# Nanobody mutations against an Arenibacter family 43 glycosylhydrolase

The target is a family 43 glycosylhydrolase from Arenibacter.

Target sequence: MLLYKGTYYLTYCSIKSVRMVTSNDLIHWSKPKTILKTNKFDPESPSLIFYKNTFYLFVCAWEDDWDGTDIQGAYTHKAYVYNSNDLSDFGTDNEKEITVLNSHAPEIFQGEDGQWYISSVEWPYRGVSIDKLTWEVQR

Starting nanobody, numbered sequentially along the chain: QVQLVESGGGLVQPGGSLRLSCAASRSIDDAFFSGWYRQAPGKERESVASHFFIGVTIYADSVKGRFTISRDNAKNTVYLQMNSLKPEDTAVYYCTTLLAGEQPNSWGQGTQVTVSS

All structures and binding outcomes below come from computation, and none has been measured.

## CDR contacts around the target's Y51 and Y56

The first design carries G101T in CDR3 and is predicted to bind more weakly than the starting nanobody, which remains the parent. The glycine only grazes the target's T54 and Y56, and with threonine the complex cannot be modelled reliably. The loop may need glycine's small size or backbone freedom here.

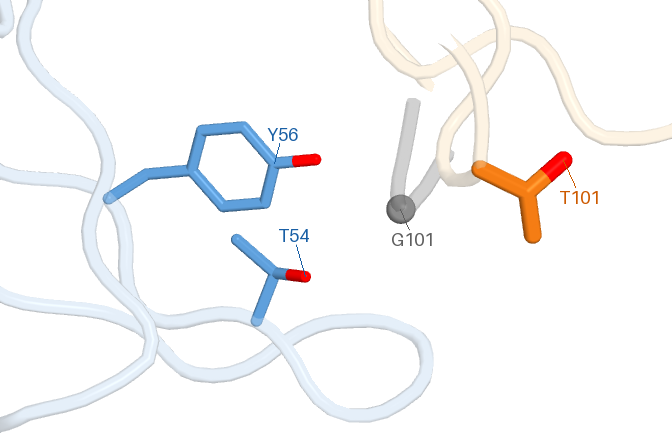
G101T beside the target's T54 and Y56, with the old side chain in gray, the new one in orange and target residues in blue. Throughout, dashed lines are the polar contacts of just the one model drawn; some don't hold up in repeat predictions, and the text doesn't count them.

F53V, in CDR2, gives a large predicted gain and becomes the parent. The phenylalanine lies against the target's I49, Y51 and W116. Valine keeps Y51, meets the target's W135 and forms a backbone-to-backbone hydrogen bond with its E136. Nearby, the binder's H51, I54 and V56 pick up the target's E136, I49 and I108, respectively. A smaller side chain probably lets the whole loop settle closer, which would more than repay the loss of the ring.

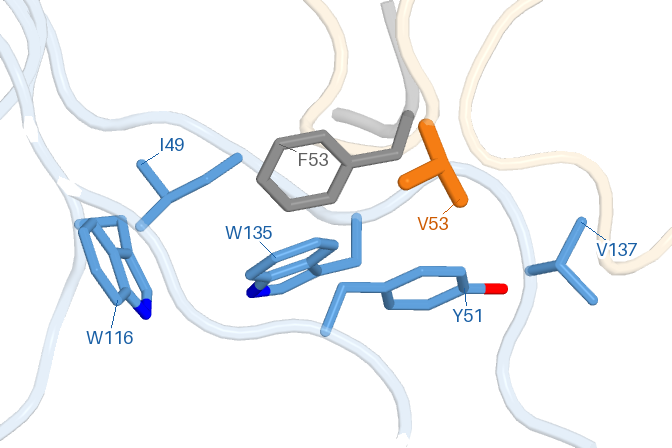
F53V with the target's I49, Y51, W116 and W135.

On this new parent, the CDR1 mutation F32Q is expected to reduce affinity sharply. The phenylalanine sits in a hydrophobic cluster formed by the target's I49, Y51, Y56, F58 and I98, whereas the glutamine design finds no dependable binding mode. A flexible, polar amide is likely a poor substitute for a ring among these side chains.

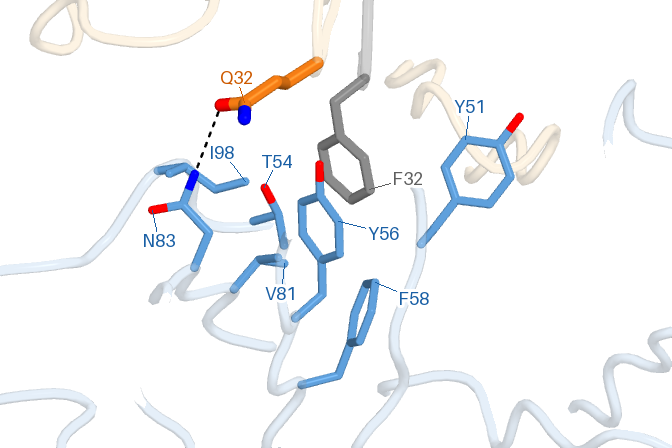
F32Q among target residues including Y51, Y56, F58 and I98.

L98R in CDR3 is computed to be strongly unfavorable, so it is dropped too. The leucine rests on the target's I98, and with arginine the nanobody's placement becomes uncertain. The likely problem is a long, charged side chain at a nonpolar contact.

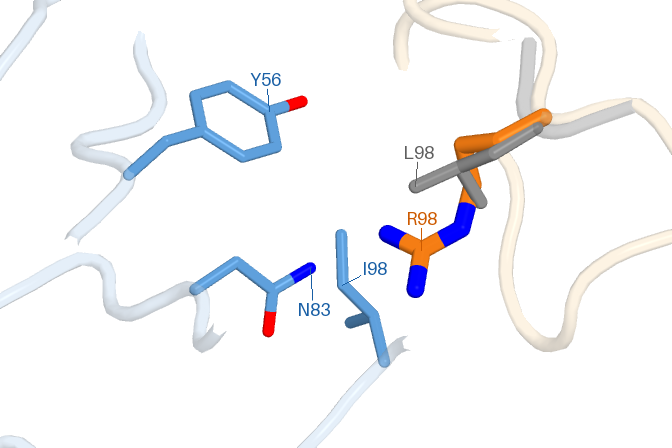
L98R laid onto the parent's pose, near the target's Y56, N83 and I98.

## CDR2 along the target's hydrophobic surface

G55S is predicted to diminish binding, and the parent keeps its glycine. That residue just brushes the target's L133, T134 and E136, while serine hydrogen-bonds to E136 and the backbone of T134. However, the binder's F32 loses the target's I49, and its V56 loses the target's I108. The new hydrogen bonds, which must compete with water, apparently do not make up for the lost packing.

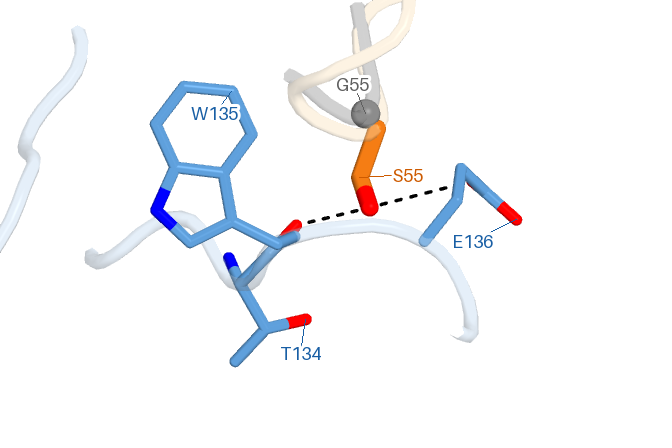
G55S next to the target's T134, W135 and E136.

A design with I54F shows a large predicted loss. The isoleucine nestles among the target's I49, I108, W116, L133 and W135. Phenylalanine retains all of these except W116, but the binder's H51 and V56 also stop packing against the target's E136 and I108, respectively. Both contacts arrived with F53V, which suggests that the bulkier ring undoes part of that closer fit.

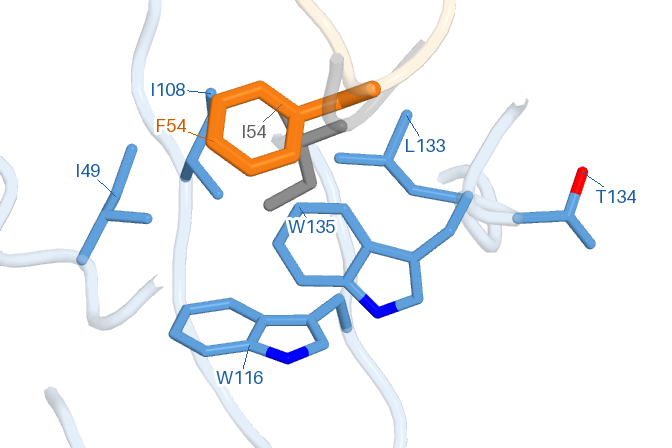
I54F surrounded by the target's I49, I108, W116, L133 and W135.

With F52Y, the nanobody is predicted to bind far more weakly. The parent's phenylalanine contacts the target's F58 and L101, and no trustworthy complex emerges for tyrosine. Since the only addition is a hydroxyl, this spot may lack either the room or the hydrogen-bond partner it needs. The parent still carries F53V alone.

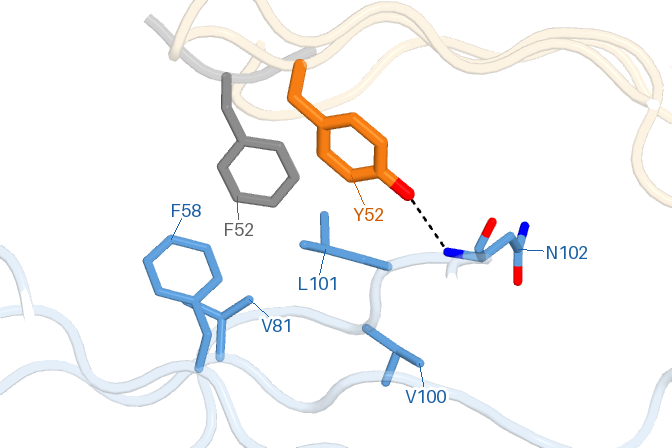
F52Y with target residues including F58, V81 and L101.

## CDR3 and CDR1 around the target's I98

L98V is expected to enhance affinity greatly, and it joins F53V in the parent. Valine touches the target's I98 just as leucine does, so the differences lie around it. The backbones of the binder's G101 and E102 gain hydrogen bonds to the target's Y56 and N83, respectively, and the binder's F33 reaches the target's L101. In exchange, the binder's I58 leaves L101, and its N105 loses a hydrogen bond to the target's I98 backbone. A compact nonpolar residue seems to let CDR3 reseat in a way that neither leucine nor arginine allows.

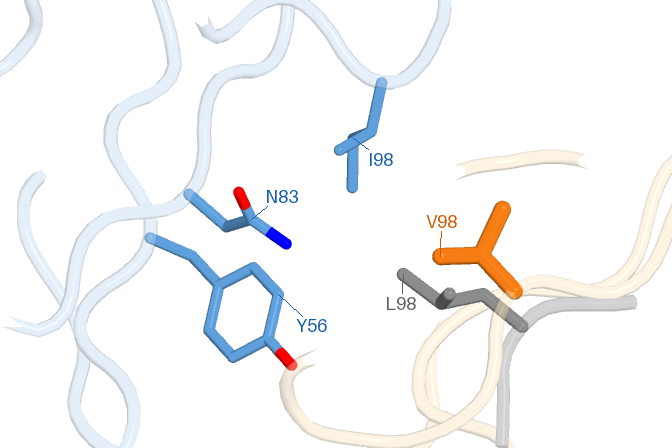
L98V near the target's Y56, N83 and I98.

Back in CDR1, F32D is computed to be highly unfavorable and is not kept. The nanobody adopts a different pose, taking position 32 away from the target's I49, Y51, Y56, F58 and I98. Aspartate instead hydrogen-bonds to the target's Y12 and S14 and forms a salt bridge with its R19. These contacts look attractive, but they probably reflect a charge that the original hydrophobic site cannot accommodate.

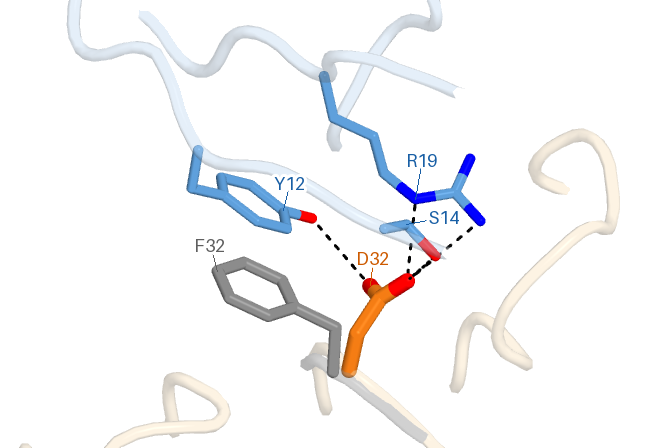
F32D with the target's Y12, S14 and R19, with the parent laid onto the new pose.

F32L, at the same position, brings a large predicted loss as well. Leucine preserves the hydrophobic character, yet the design has no convincing docked arrangement. Together with glutamine and aspartate, this suggests that the cluster around the target's Y51, Y56 and F58 needs the size and flat face of an aromatic ring.

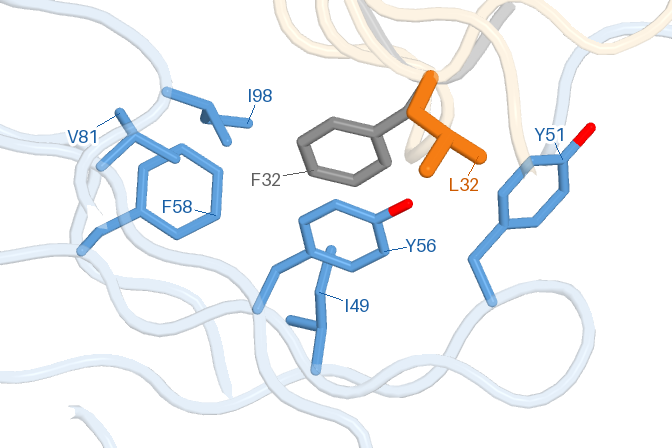
F32L laid onto the parent's pose, among the target's I49, Y51, Y56, F58, V81 and I98.

## CDR2 near the target's L101, W116 and W135

S50T leaves predicted affinity about where it is, so serine stays. Serine makes only marginal contact with the target's L101, and threonine's extra methyl group lets it pack there. Meanwhile, the binder's F33 trades the target's L101 for I98, and the binder's V56 and V98 lose the target's P106 and I98, respectively. The changes appear to cancel out.

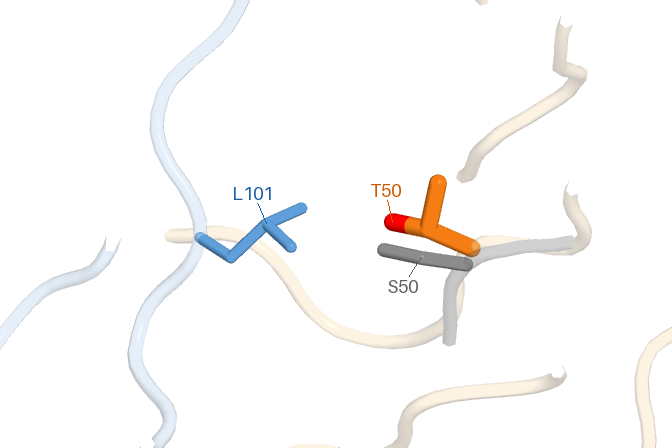
S50T beside the target's L101.

The V53W design is predicted to bind much more weakly than the parent. Tryptophan spreads over the target's I49, Y51, I108 and W116 but gives up valine's contact with W135 and the backbone hydrogen bond to E136. The binder's H51 and F52 also lose their packing against the target's E136 and V81, respectively. In the framework, E46 gains a hydrogen bond to the target's N102 while S47 loses one. Tryptophan thus resembles the original phenylalanine, supporting the idea that a large ring here holds the loop away from the target's E136.

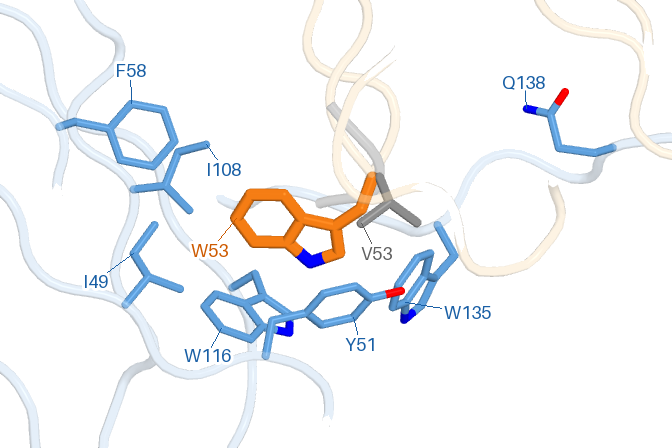
V53W with target residues including I49, Y51, I108, W116 and W135.

I54G is expected to reduce affinity severely, and the parent is unchanged. Of isoleucine's contacts with the target's I49, I108, W116, L133 and W135, only a faint touch on W116 survives. The binder's F52 and V53 pick up the target's I108 and W116, respectively, but V53 loses W135 and its backbone bond to E136, and the binder's H51 no longer packs against E136. Given the phenylalanine result, this pocket appears to want a medium-sized hydrophobic side chain.

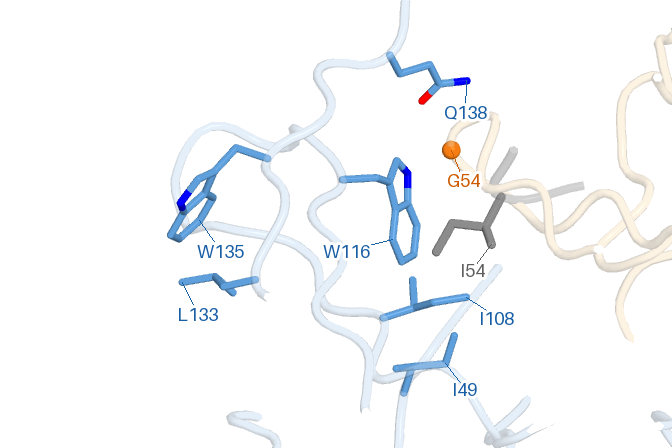
I54G amid the target's I49, I108, W116, L133 and W135.

## CDR3 near the target's N83 and Y56

E102D is computed to be roughly neutral and is not carried forward. Both acids hydrogen-bond to the target's N83 through their backbone, which is probably why the length of the side chain matters little.

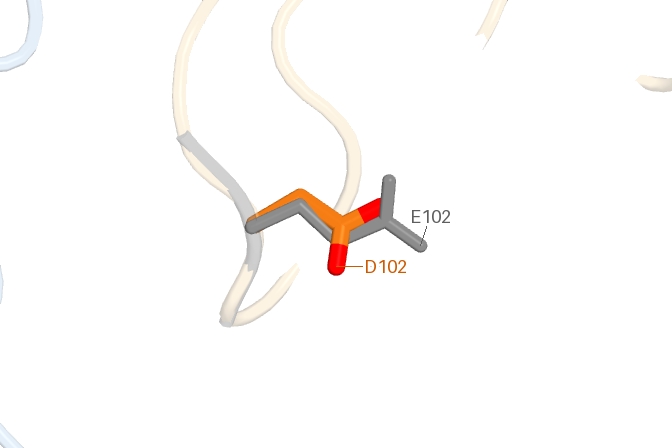
E102D, with no target residue close enough to be drawn.

L99F makes no appreciable difference to predicted binding, so the parent stands. Leucine and phenylalanine both merely skim the target's Y56. The backbone of the binder's D30 gains a hydrogen bond to the target's Y51, while that of G101 loses its bond to the target's Y56. The binder's F52 and V56 also lose the target's V81 and P106, respectively. The contacts do not make clear why these shifts balance.

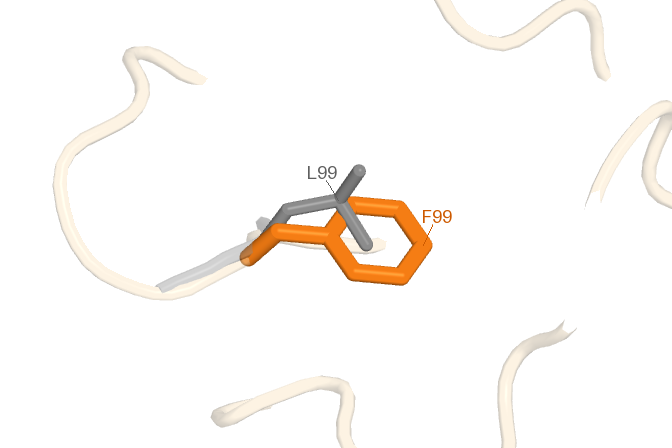
L99F, with no target residue near enough to appear.

## What this target wants from a binder

The best design combines F53V and L98V. It is predicted to bind far more tightly than the starting nanobody, although confidence in its modelled interface is only moderate.

Final sequence: QVQLVESGGGLVQPGGSLRLSCAASRSIDDAFFSGWYRQAPGKERESVASHFVIGVTIYADSVKGRFTISRDNAKNTVYLQMNSLKPEDTAVYYCTTVLAGEQPNSWGQGTQVTVSS

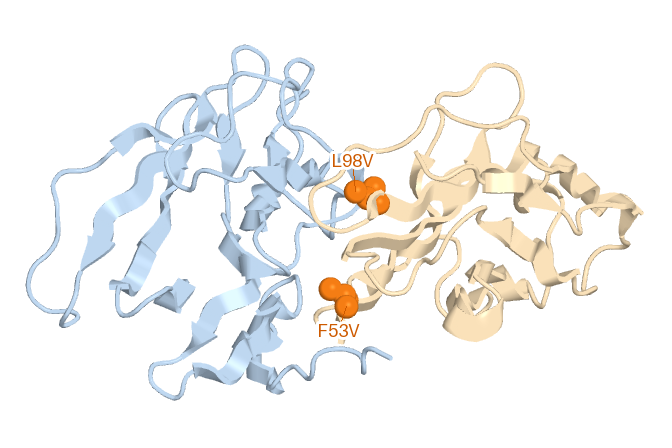
The final complex, with the target in pale blue, the binder in pale orange and the side chains changed by F53V and L98V as orange spheres.

The predictions favor a hydrophobic core with closely matched side chains. Binder position 32 wants phenylalanine against the target's I49, Y51, Y56, F58 and I98, and position 52 wants phenylalanine against the target's F58, V81 and L101. At position 54, isoleucine suits the target pocket lined by I49, I108, W116, L133 and W135. Valine is preferred at binder positions 53 and 98, apparently because it lets the loops make backbone hydrogen bonds to the target's E136, Y56 and N83.

Polar contacts surround this core, including salt bridges from the binder's D30 and E44 to the target's K52 and K78, and hydrogen bonds from framework residues Y37 and S47. No mutation tests their contribution directly. Binder positions 50, 99 and 102 tolerate the substitutions tried, without predicted benefit.

On the binder, the predictions argue against large rings at 53 or 54, removing the side chain at 54, adding a hydroxyl at 52, placing arginine at 98, and giving up the ring at 32, even for leucine. They also favor keeping the glycines at 55 and 101. An extra hydrogen bond or a larger side chain is not expected to help if it unseats the neighboring residues.